Client: The target is the lumazine-binding protein of Desulforamulus aeronauticus, possibly just one domain of it: MLILGLDLLIFQLGPNTYEKYILRKHIEKVMFVCNNYSWENYSGKEGMEFFSKDMQRILYLNDIKYNIQYIKENKVISKGYIDRINDIKTDGKKAQISLVSRRIITDIKSTADFKTLMVISLYKENNKWIIDNIIFSKKEVL

The starting design is a 64-residue minibinder: MKEKISKKELIERLEELEEMLESGEITPAEHYKETKELANKPNSGGAAYLFSNIIEYLEEKEKK

Modelled complex:
Amino acid sequence: MLILGLDLLIFQLGPNTYEKYILRKHIEKVMFVCNNYSWENYSGKEGMEFFSKDMQRILYLNDIKYNIQYIKENKVISKGYIDRINDIKTDGKKAQISLVSRRIITDIKSTADFKTLMVISLYKENNKWIIDNIIFSKKEVL
Amino acid sequence: MKEKISKKELIERLEELEEMLESGEITPAEHYKETKELANKPNSGGAAYLFSNIIEYLEEKEKK
Repeated sequence: MLILGLDLLIFQLGPNTYEKYILRKHIEKVMFVCNNYSWENYSGKEGMEFFSKDMQRILYLNDIKYNIQYIKENKVISKGYIDRINDIKTDGKKAQISLVSRRIITDIKSTADFKTLMVISLYKENNKWIIDNIIFSKKEVL
Repeated sequence: MKEKISKKELIERLEELEEMLESGEITPAEHYKETKELANKPNSGGAAYLFSNIIEYLEEKEKK
């Protein structure tokens, strides 16, 4: 068995299909790393390498400095999932992914469970996909 | 009206808000409100989503 069945199928469907498979695996990793944490291990830097330098700066300035203390004091646990991927568009150098994410956030008193539609823009740099923009729609409470 | 903000302009505004907070010109509550409004502008970036889920969760708790 020289090739996994999934890899063979992707190869037969053409280059854009292969890149879409790579992007799917990549965004699954990004969402897993960024949205799954516990107050015991949260540093605020998880998954920064997936973002452009400008987005890394925005992340730092907008959230990280102020949320770390809250997360630890309230014993916050976040679980994140991709509920579904709606579409992946790419020319091999730039990409846009439309997906619905789901997060379940728990602290010492309560739990919130919600979905968010996301449109993620990426570019390839040094053979790695880098996120350069994300647009959200309204959060939904389940 | 509807103004798009570039990532570089967003960074500059966030840096200004950080300086104002550190100097005491604004309160932490004012800083949170201003940064959230900037994060909701077009091209504000996914940073607001990855961490704003915590912020939105906090807002829901405050309504109770």

What is the site like?

Consultant: It spans target helices bearing Cys34, Ile58 and Tyr70, strands bearing Arg103, Phe114 and Lys139, and nearby loops. All structures and binding outcomes here come from computation, not measurement. The starting design, our first parent, has no reliable pose.

Client: What does Glu18→Pro + Phe51→Trp + Ser52→Ala + Asn53→Val do to the binder?

Consultant: This mutant is predicted to bind worse, so the parent stays. Neither has a trustworthy pose, so contacts cannot explain it, though proline may disturb the binder's first helix.

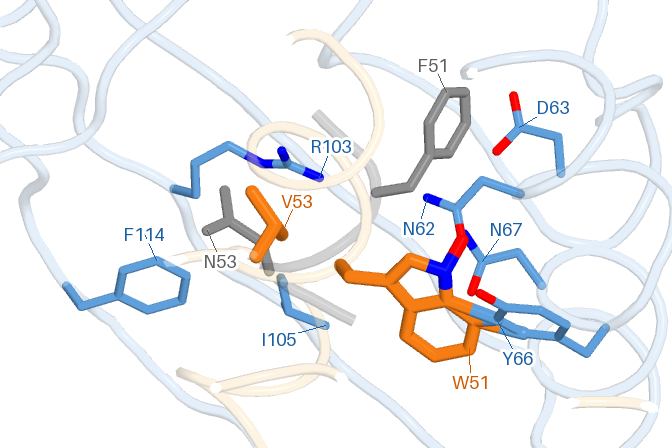
Phe51→Trp and Asn53→Val near target Asn62, Tyr66 and Arg103, with old side chains gray, new ones orange and target residues blue. The close-ups each come from a single predicted structure, whose polar contacts are dashed; some don't hold up in repeat predictions, and the text doesn't count them.

Client: And Ser52→Asn + Ile55→Met + Tyr57→Phe + Glu60→Trp?

Consultant: Predicted affinity increases, making this the parent. A defined pose appears. On the binder's third helix, Phe57 lies against target Ile105, Ala112 and Phe114, while Trp60 covers target Ser110, Thr111, Ala112 and Val141. Aromatic rings plausibly suit this largely nonpolar patch. The backbone of binder Asn52 also hydrogen-bonds to target Tyr37.

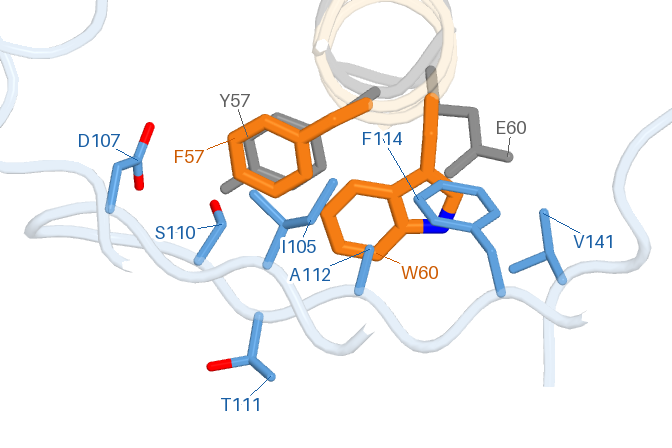
Tyr57→Phe and Glu60→Trp beside target Ile105, Ala112, Phe114 and Val141.

Client: How about Glu18→Lys + Thr35→Ser + Leu50→Phe?

Consultant: It is expected to be a stronger binder and becomes the parent. Binder residue 18 trades a salt bridge with target Lys65 for contact with target Leu61, and residue 35 loses its hydrogen bond to target Asn62. In the binder's loop, Phe50 meets target Phe136 as leucine did. Ring-on-ring packing may help, but no swap is isolated.

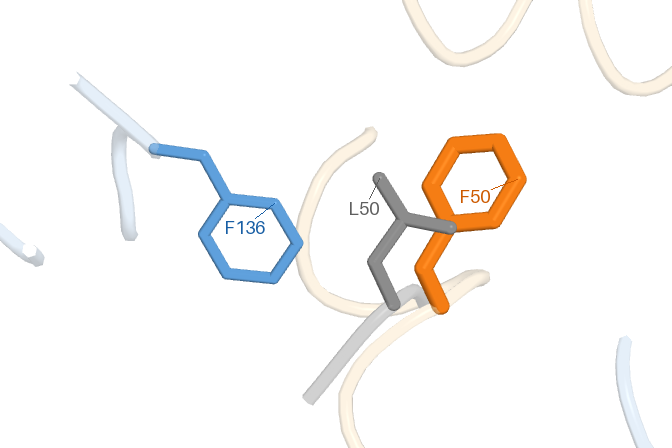
Leu50→Phe beside target Phe136.

Client: What about Lys18→Met + Glu56→Asp + Phe57→Leu + Lys61→Leu?

Consultant: That is expected to reduce affinity, and we keep the parent. Binder Asp56, shorter than glutamate, loses the salt bridge to target Lys139, and Leu61 cannot pair with target Asp107 as lysine did. Losing both charge pairs is a likely cost.

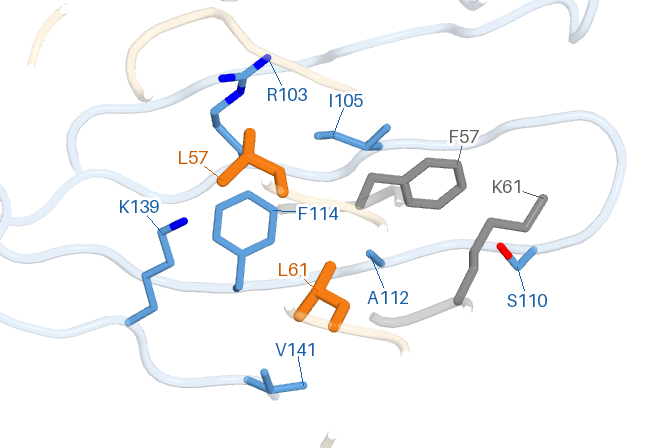
Phe57→Leu and Lys61→Leu near target Ile105, Ala112 and Phe114.

Client: Ala48→Phe + Asn53→Gln + Phe57→Met + Lys61→Asn?

Consultant: The mutant is predicted to bind far worse and is dropped. No reliable pose remains. Binder Ala48 sat against target Met55, Ile58 and Leu59, where a ring may not fit. The Phe57 ring and Lys61 charge also go, so the cause is uncertain.

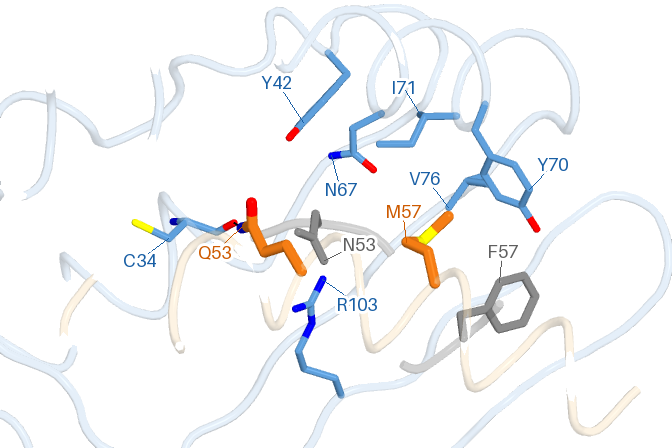
Phe57→Met and Asn53→Gln near target Tyr42, Tyr70 and Arg103.

Client: What happens with Asn52→Val + Asn53→His + Glu56→Trp + Phe57→Met?

Consultant: Predicted affinity decreases sharply, leaving the parent in place. Again the pose is unresolved. Valine's side chain cannot make binder Asn52's hydrogen bond to the backbone of target Cys34, and tryptophan cannot pair with target Lys139. Either could matter, as could losing Phe57.

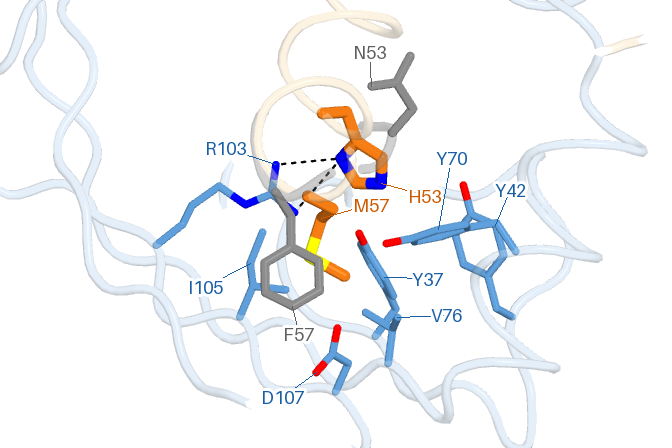
Phe57→Met and Asn53→His near target Tyr37, Tyr70 and Arg103.

Client: And Lys7→Arg + His31→Phe + Phe51→Tyr + Lys64→Gln?

Consultant: These swaps are expected to enhance affinity and are carried forward. Binder Arg7 keeps the salt bridge to target Asp132. On the second helix, Phe31 retains contact with target Ile64 and adds target Asn62, perhaps a better nonpolar fit. Binder Tyr51 stays on target Cys34 and Phe51 but leaves other nonpolar partners, so its contacts don't explain the gain. Binder Gln64 has no lasting contact.

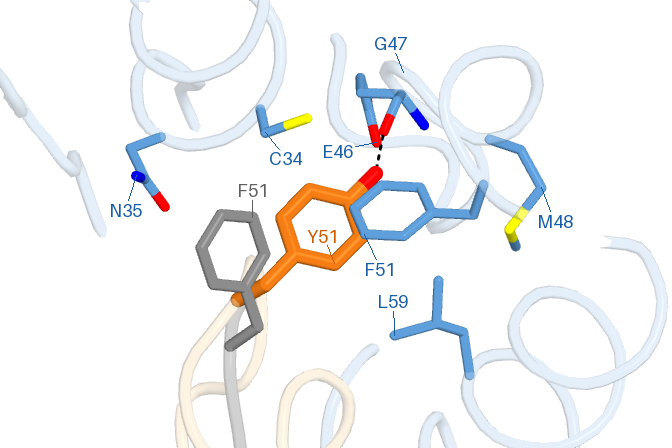
Phe51→Tyr among target Cys34, Asn35, Met48 and Phe51.

Client: How does Leu21→Ile + Phe31→Leu + Phe50→Met + Glu56→Gln fare?

Consultant: It is expected to be a much weaker binder, so the parent stands. Binder Ile21 loses leucine's contact with target Ile64 and Tyr66. Binder Met50 gives up packing on target Phe136 and a backbone hydrogen bond to target Arg103. Neutral Gln56 forfeits the salt bridge to target Lys139.

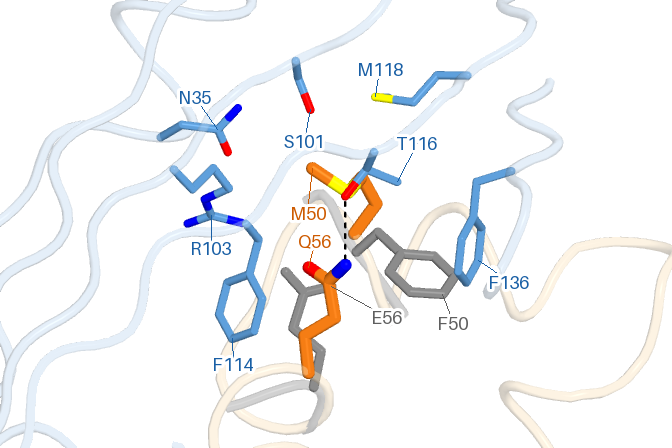
Phe50→Met and Glu56→Gln near target Asn35, Phe114 and Phe136.

Client: Lys18→Phe + Tyr51→Met + Asn53→Gly + Trp60→Phe?

Consultant: This is predicted to be very damaging and is set aside. The smaller ring of binder Phe60 keeps target Ala112 and Phe114 but loses Ser110, Thr111 and Val141. The pose shifts, taking binder Leu21 and Phe31 off target Ile64. New backbone hydrogen bonds from binder Met51 apparently do not compensate.

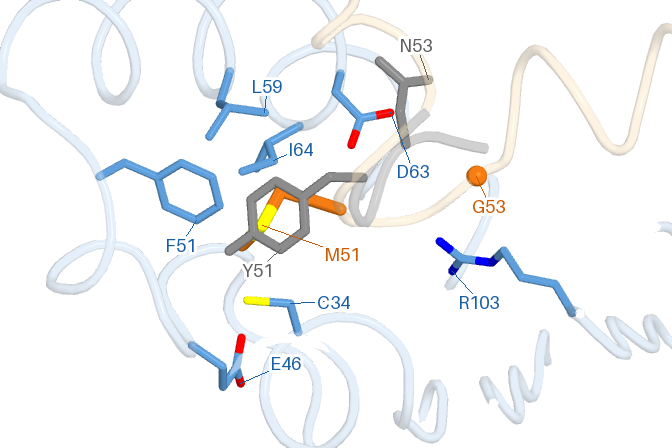
Tyr51→Met and Asn53→Gly near target Cys34, Leu59 and Arg103.

Client: What about Ile11→Asp + Glu15→Ala + Leu21→Ala + Ala47→Phe?

Consultant: Predicted affinity decreases greatly, and the parent is retained. The binder's first helix loses much of its hold. Asp11 only grazes target Ile58, where isoleucine packed, Ala15 cannot pair with target Arg57, and Ala21 no longer reaches target Ile64. The binder shifts, and its Phe47 loses alanine's contact with target Ile134.

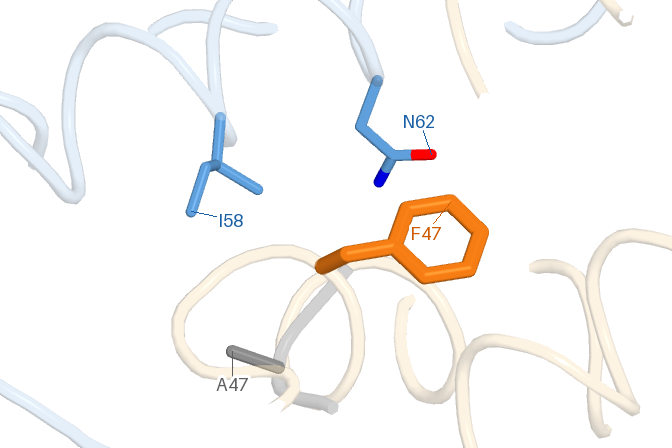
Ala47→Phe near target Ile58 and Asn62, with the old binder overlaid on the new pose.

Client: And Asn52→Gln + Glu56→Gln + Phe57→Tyr?

Consultant: It is predicted to bind much worse, so nothing carries over. Binder Tyr57 gains hydrogen bonds to target Asp107 but leaves target Tyr70. In a shifted pose, binder Gln52 loses asparagine's hydrogen bonds to target Tyr42 and Glu46, and Gln56 lacks the salt bridge to target Lys139.

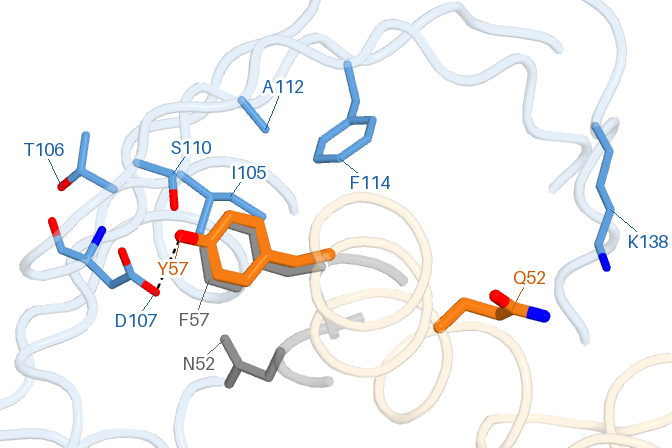
Phe57→Tyr and Asn52→Gln near target Ile105, Asp107 and Phe114.

Client: What does Tyr51→Met + Phe57→Tyr + Trp60→Phe give?

Consultant: A far weaker binder is expected, and the parent holds. Binder Met51 adds contact with target Leu59, and Tyr57 hydrogen-bonds to target Asp107 and Ser110. But binder Phe60 covers less than tryptophan, and Leu21 and Phe31 leave target Ile64. New hydrogen bonds may not repay lost nonpolar packing.

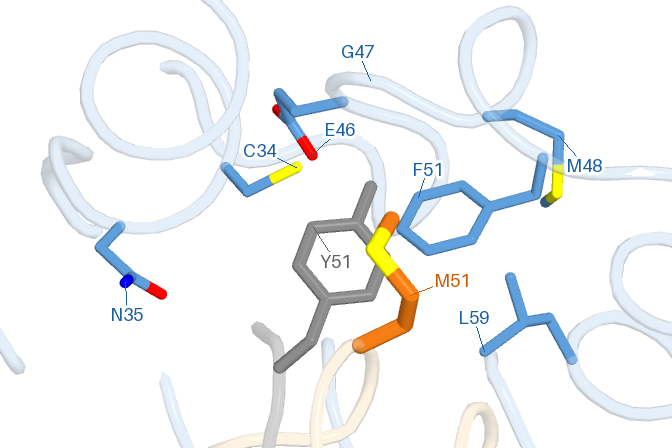
Tyr51→Met among target Cys34, Phe51 and Leu59.

Client: Gly46→Asn + Asn52→Val + Asn53→Ala + Glu56→Trp?

Consultant: The combination is expected to reduce affinity substantially and is discarded. Binder Val52 loses the hydrogen bonds to target Tyr42 and Glu46. Binder Trp56 finds target Thr116 and Phe136 but gives up the salt bridge to Lys139, suggesting that bulk is a poor substitute for charge there.

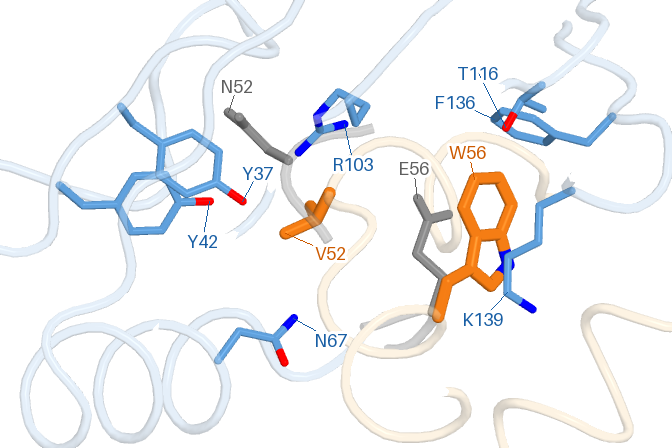
Asn52→Val and Glu56→Trp near target Tyr42, Phe136 and Lys139.

Client: How about Arg7→Lys + Tyr32→Leu + Asn52→Pro + Phe57→Tyr?

Consultant: It is predicted to be highly damaging, so we keep the parent. Without a dependable pose, I can only infer why. Proline lacks asparagine's side-chain amide and backbone NH, which could undo binder residue 52's hydrogen bonds to target Tyr42 and Glu46.

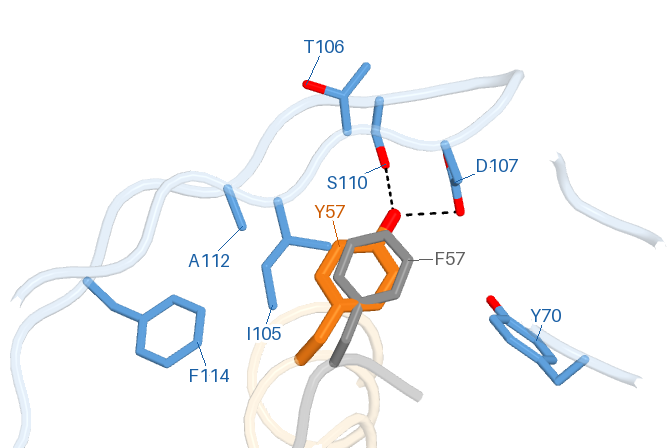
Phe57→Tyr near target Tyr70, Ile105 and Asp107.

Client: And Tyr32→Phe + Tyr49→Gln + Phe57→Val?

Consultant: Predicted affinity decreases steeply, and the parent is unchanged. The pose moves, and small binder Val57 touches target Phe114 and Lys139 instead of the ring's site among Tyr70, Ile105 and Ala112. Binder Phe32, lacking a hydroxyl, loses the hydrogen bond to target Asn67.

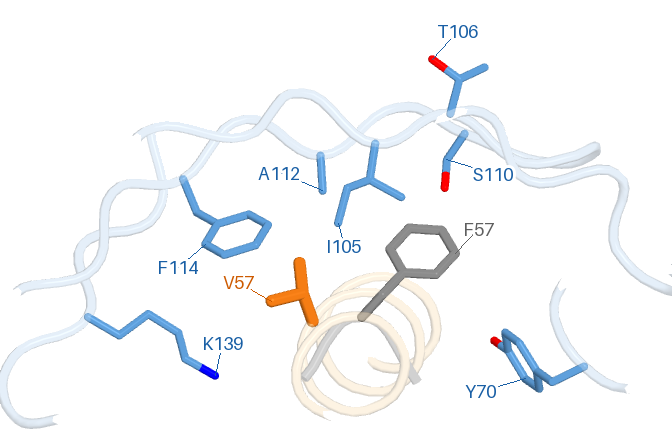
Phe57→Val near target Tyr70, Phe114 and Lys139.

Client: What about Tyr32→Arg + Pro42→Ala + Ser44→Val + Asn53→Gly?

Consultant: This mutant is predicted to bind far better and becomes the parent. Binder Val44 rests on target Asn133, which serine only brushed, and binder Phe50 gains target Val30. Yet binder Arg32 and Gly53 both lose hydrogen bonds, and Ala42 has no lasting contact. Removing proline and adding glycine may let the loop settle differently. Gly53 also appeared in a much weaker predicted binder, so it cannot be credited alone.

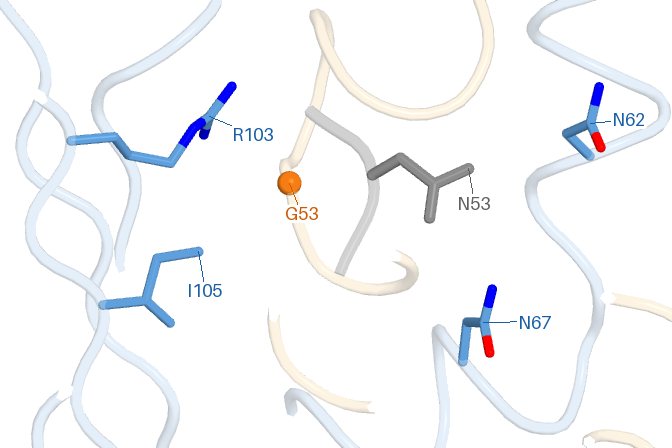
Asn53→Gly near target Asn62, Arg103 and Ile105.

Client: Arg13→Lys + Ala29→Glu + Lys41→Arg?

Consultant: These swaps are predicted to be tolerated, with essentially no change, and the parent stays. None of these helical binder positions holds a steady target contact before or after, which probably explains it.

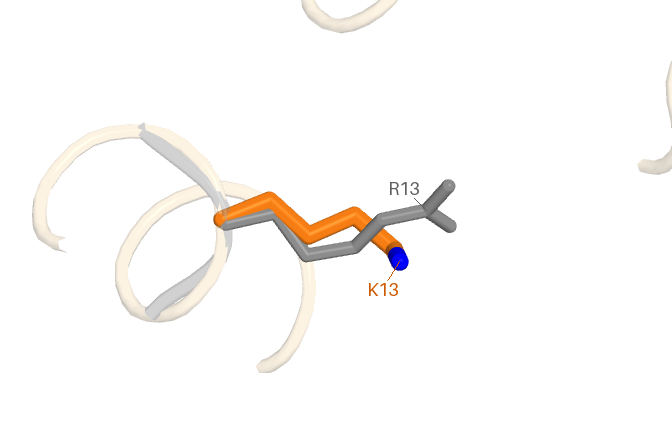
Arg13→Lys, with no target residue close enough to show.

Client: And Lys18→Val + Pro28→Tyr + Val44→Ser + Trp60→Phe?

Consultant: It is expected to be a weaker binder and is not kept. Binder Tyr28 and Ser44 gain hydrogen bonds to target Asn67 and Asn133, respectively. However, binder Phe60 loses target Ser110, Phe31 leaves target Ile64, and Leu58 leaves target Tyr66. Lost packing may again outweigh polar gains.

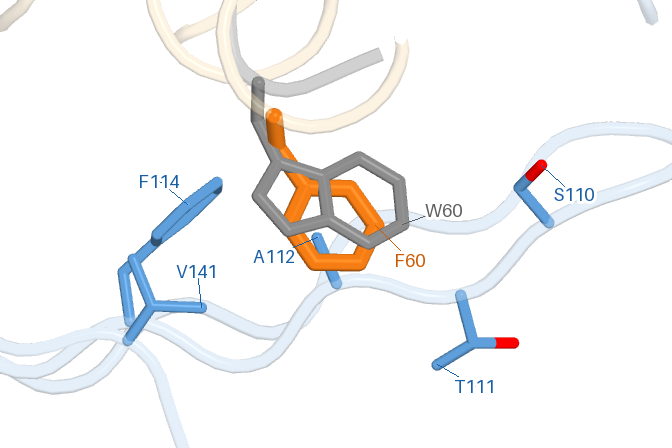
Trp60→Phe beside target Ser110, Ala112, Phe114 and Val141.

Client: Which design is best overall?

Consultant: The parent that acquired Tyr32→Arg + Pro42→Ala + Ser44→Val + Asn53→Gly. It has a confidently modelled interface and is predicted to bind far better than the start: MKEKISRKELIERLEELKEMLESGEITPAEFRKESKELANKANVGGAAYFYNGIMEFLEWKEKQ

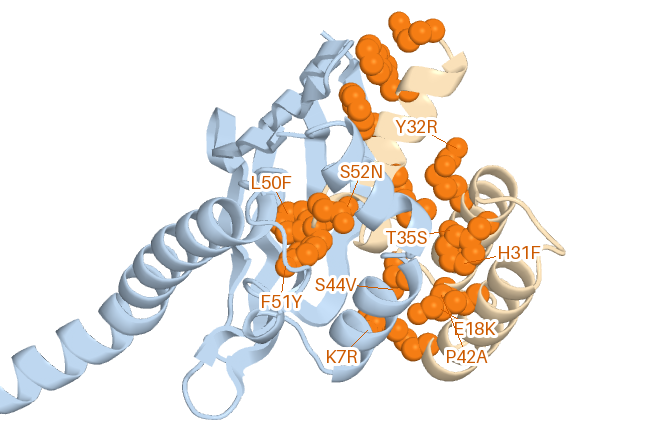
The final complex, with target pale blue, binder pale orange and side chains that differ from the start as orange spheres.

Client: What does this target want from a binder?

Consultant: The swaps came in groups, so individual roles are inferred. On the binder's third helix, the predictions favor Phe57 against target Tyr70 and Ile105, and broad Trp60 across target Ser110, Ala112, Phe114 and Val141. Beside them, acidic Glu56 pairs with target Lys139, and basic Lys61 with target Asp107.

In the binder's loop, they favor aromatic Phe50, now among target Val30, Met31, Phe51, Met118 and Ile134. Binder Tyr51 hydrogen-bonds to the backbone of target Lys45 and Glu46, and polar Asn52 to target Tyr42 and Asp63. Small residues occupy binder positions 47, 48 and 53.

Elsewhere, they favor nonpolar binder Ile11 and Leu14 on target Ile58, and Leu21 and Phe31 on target Ile64. Binder Arg7 and Glu15 supply charges for target Asp132 and Arg57, respectively.

The predictions argue against shrinking binder residue 60, replacing Phe57 or Asn52, neutralizing the charge pairs, putting rings at 47 or 48, and trading nonpolar packing for extra hydrogen bonds.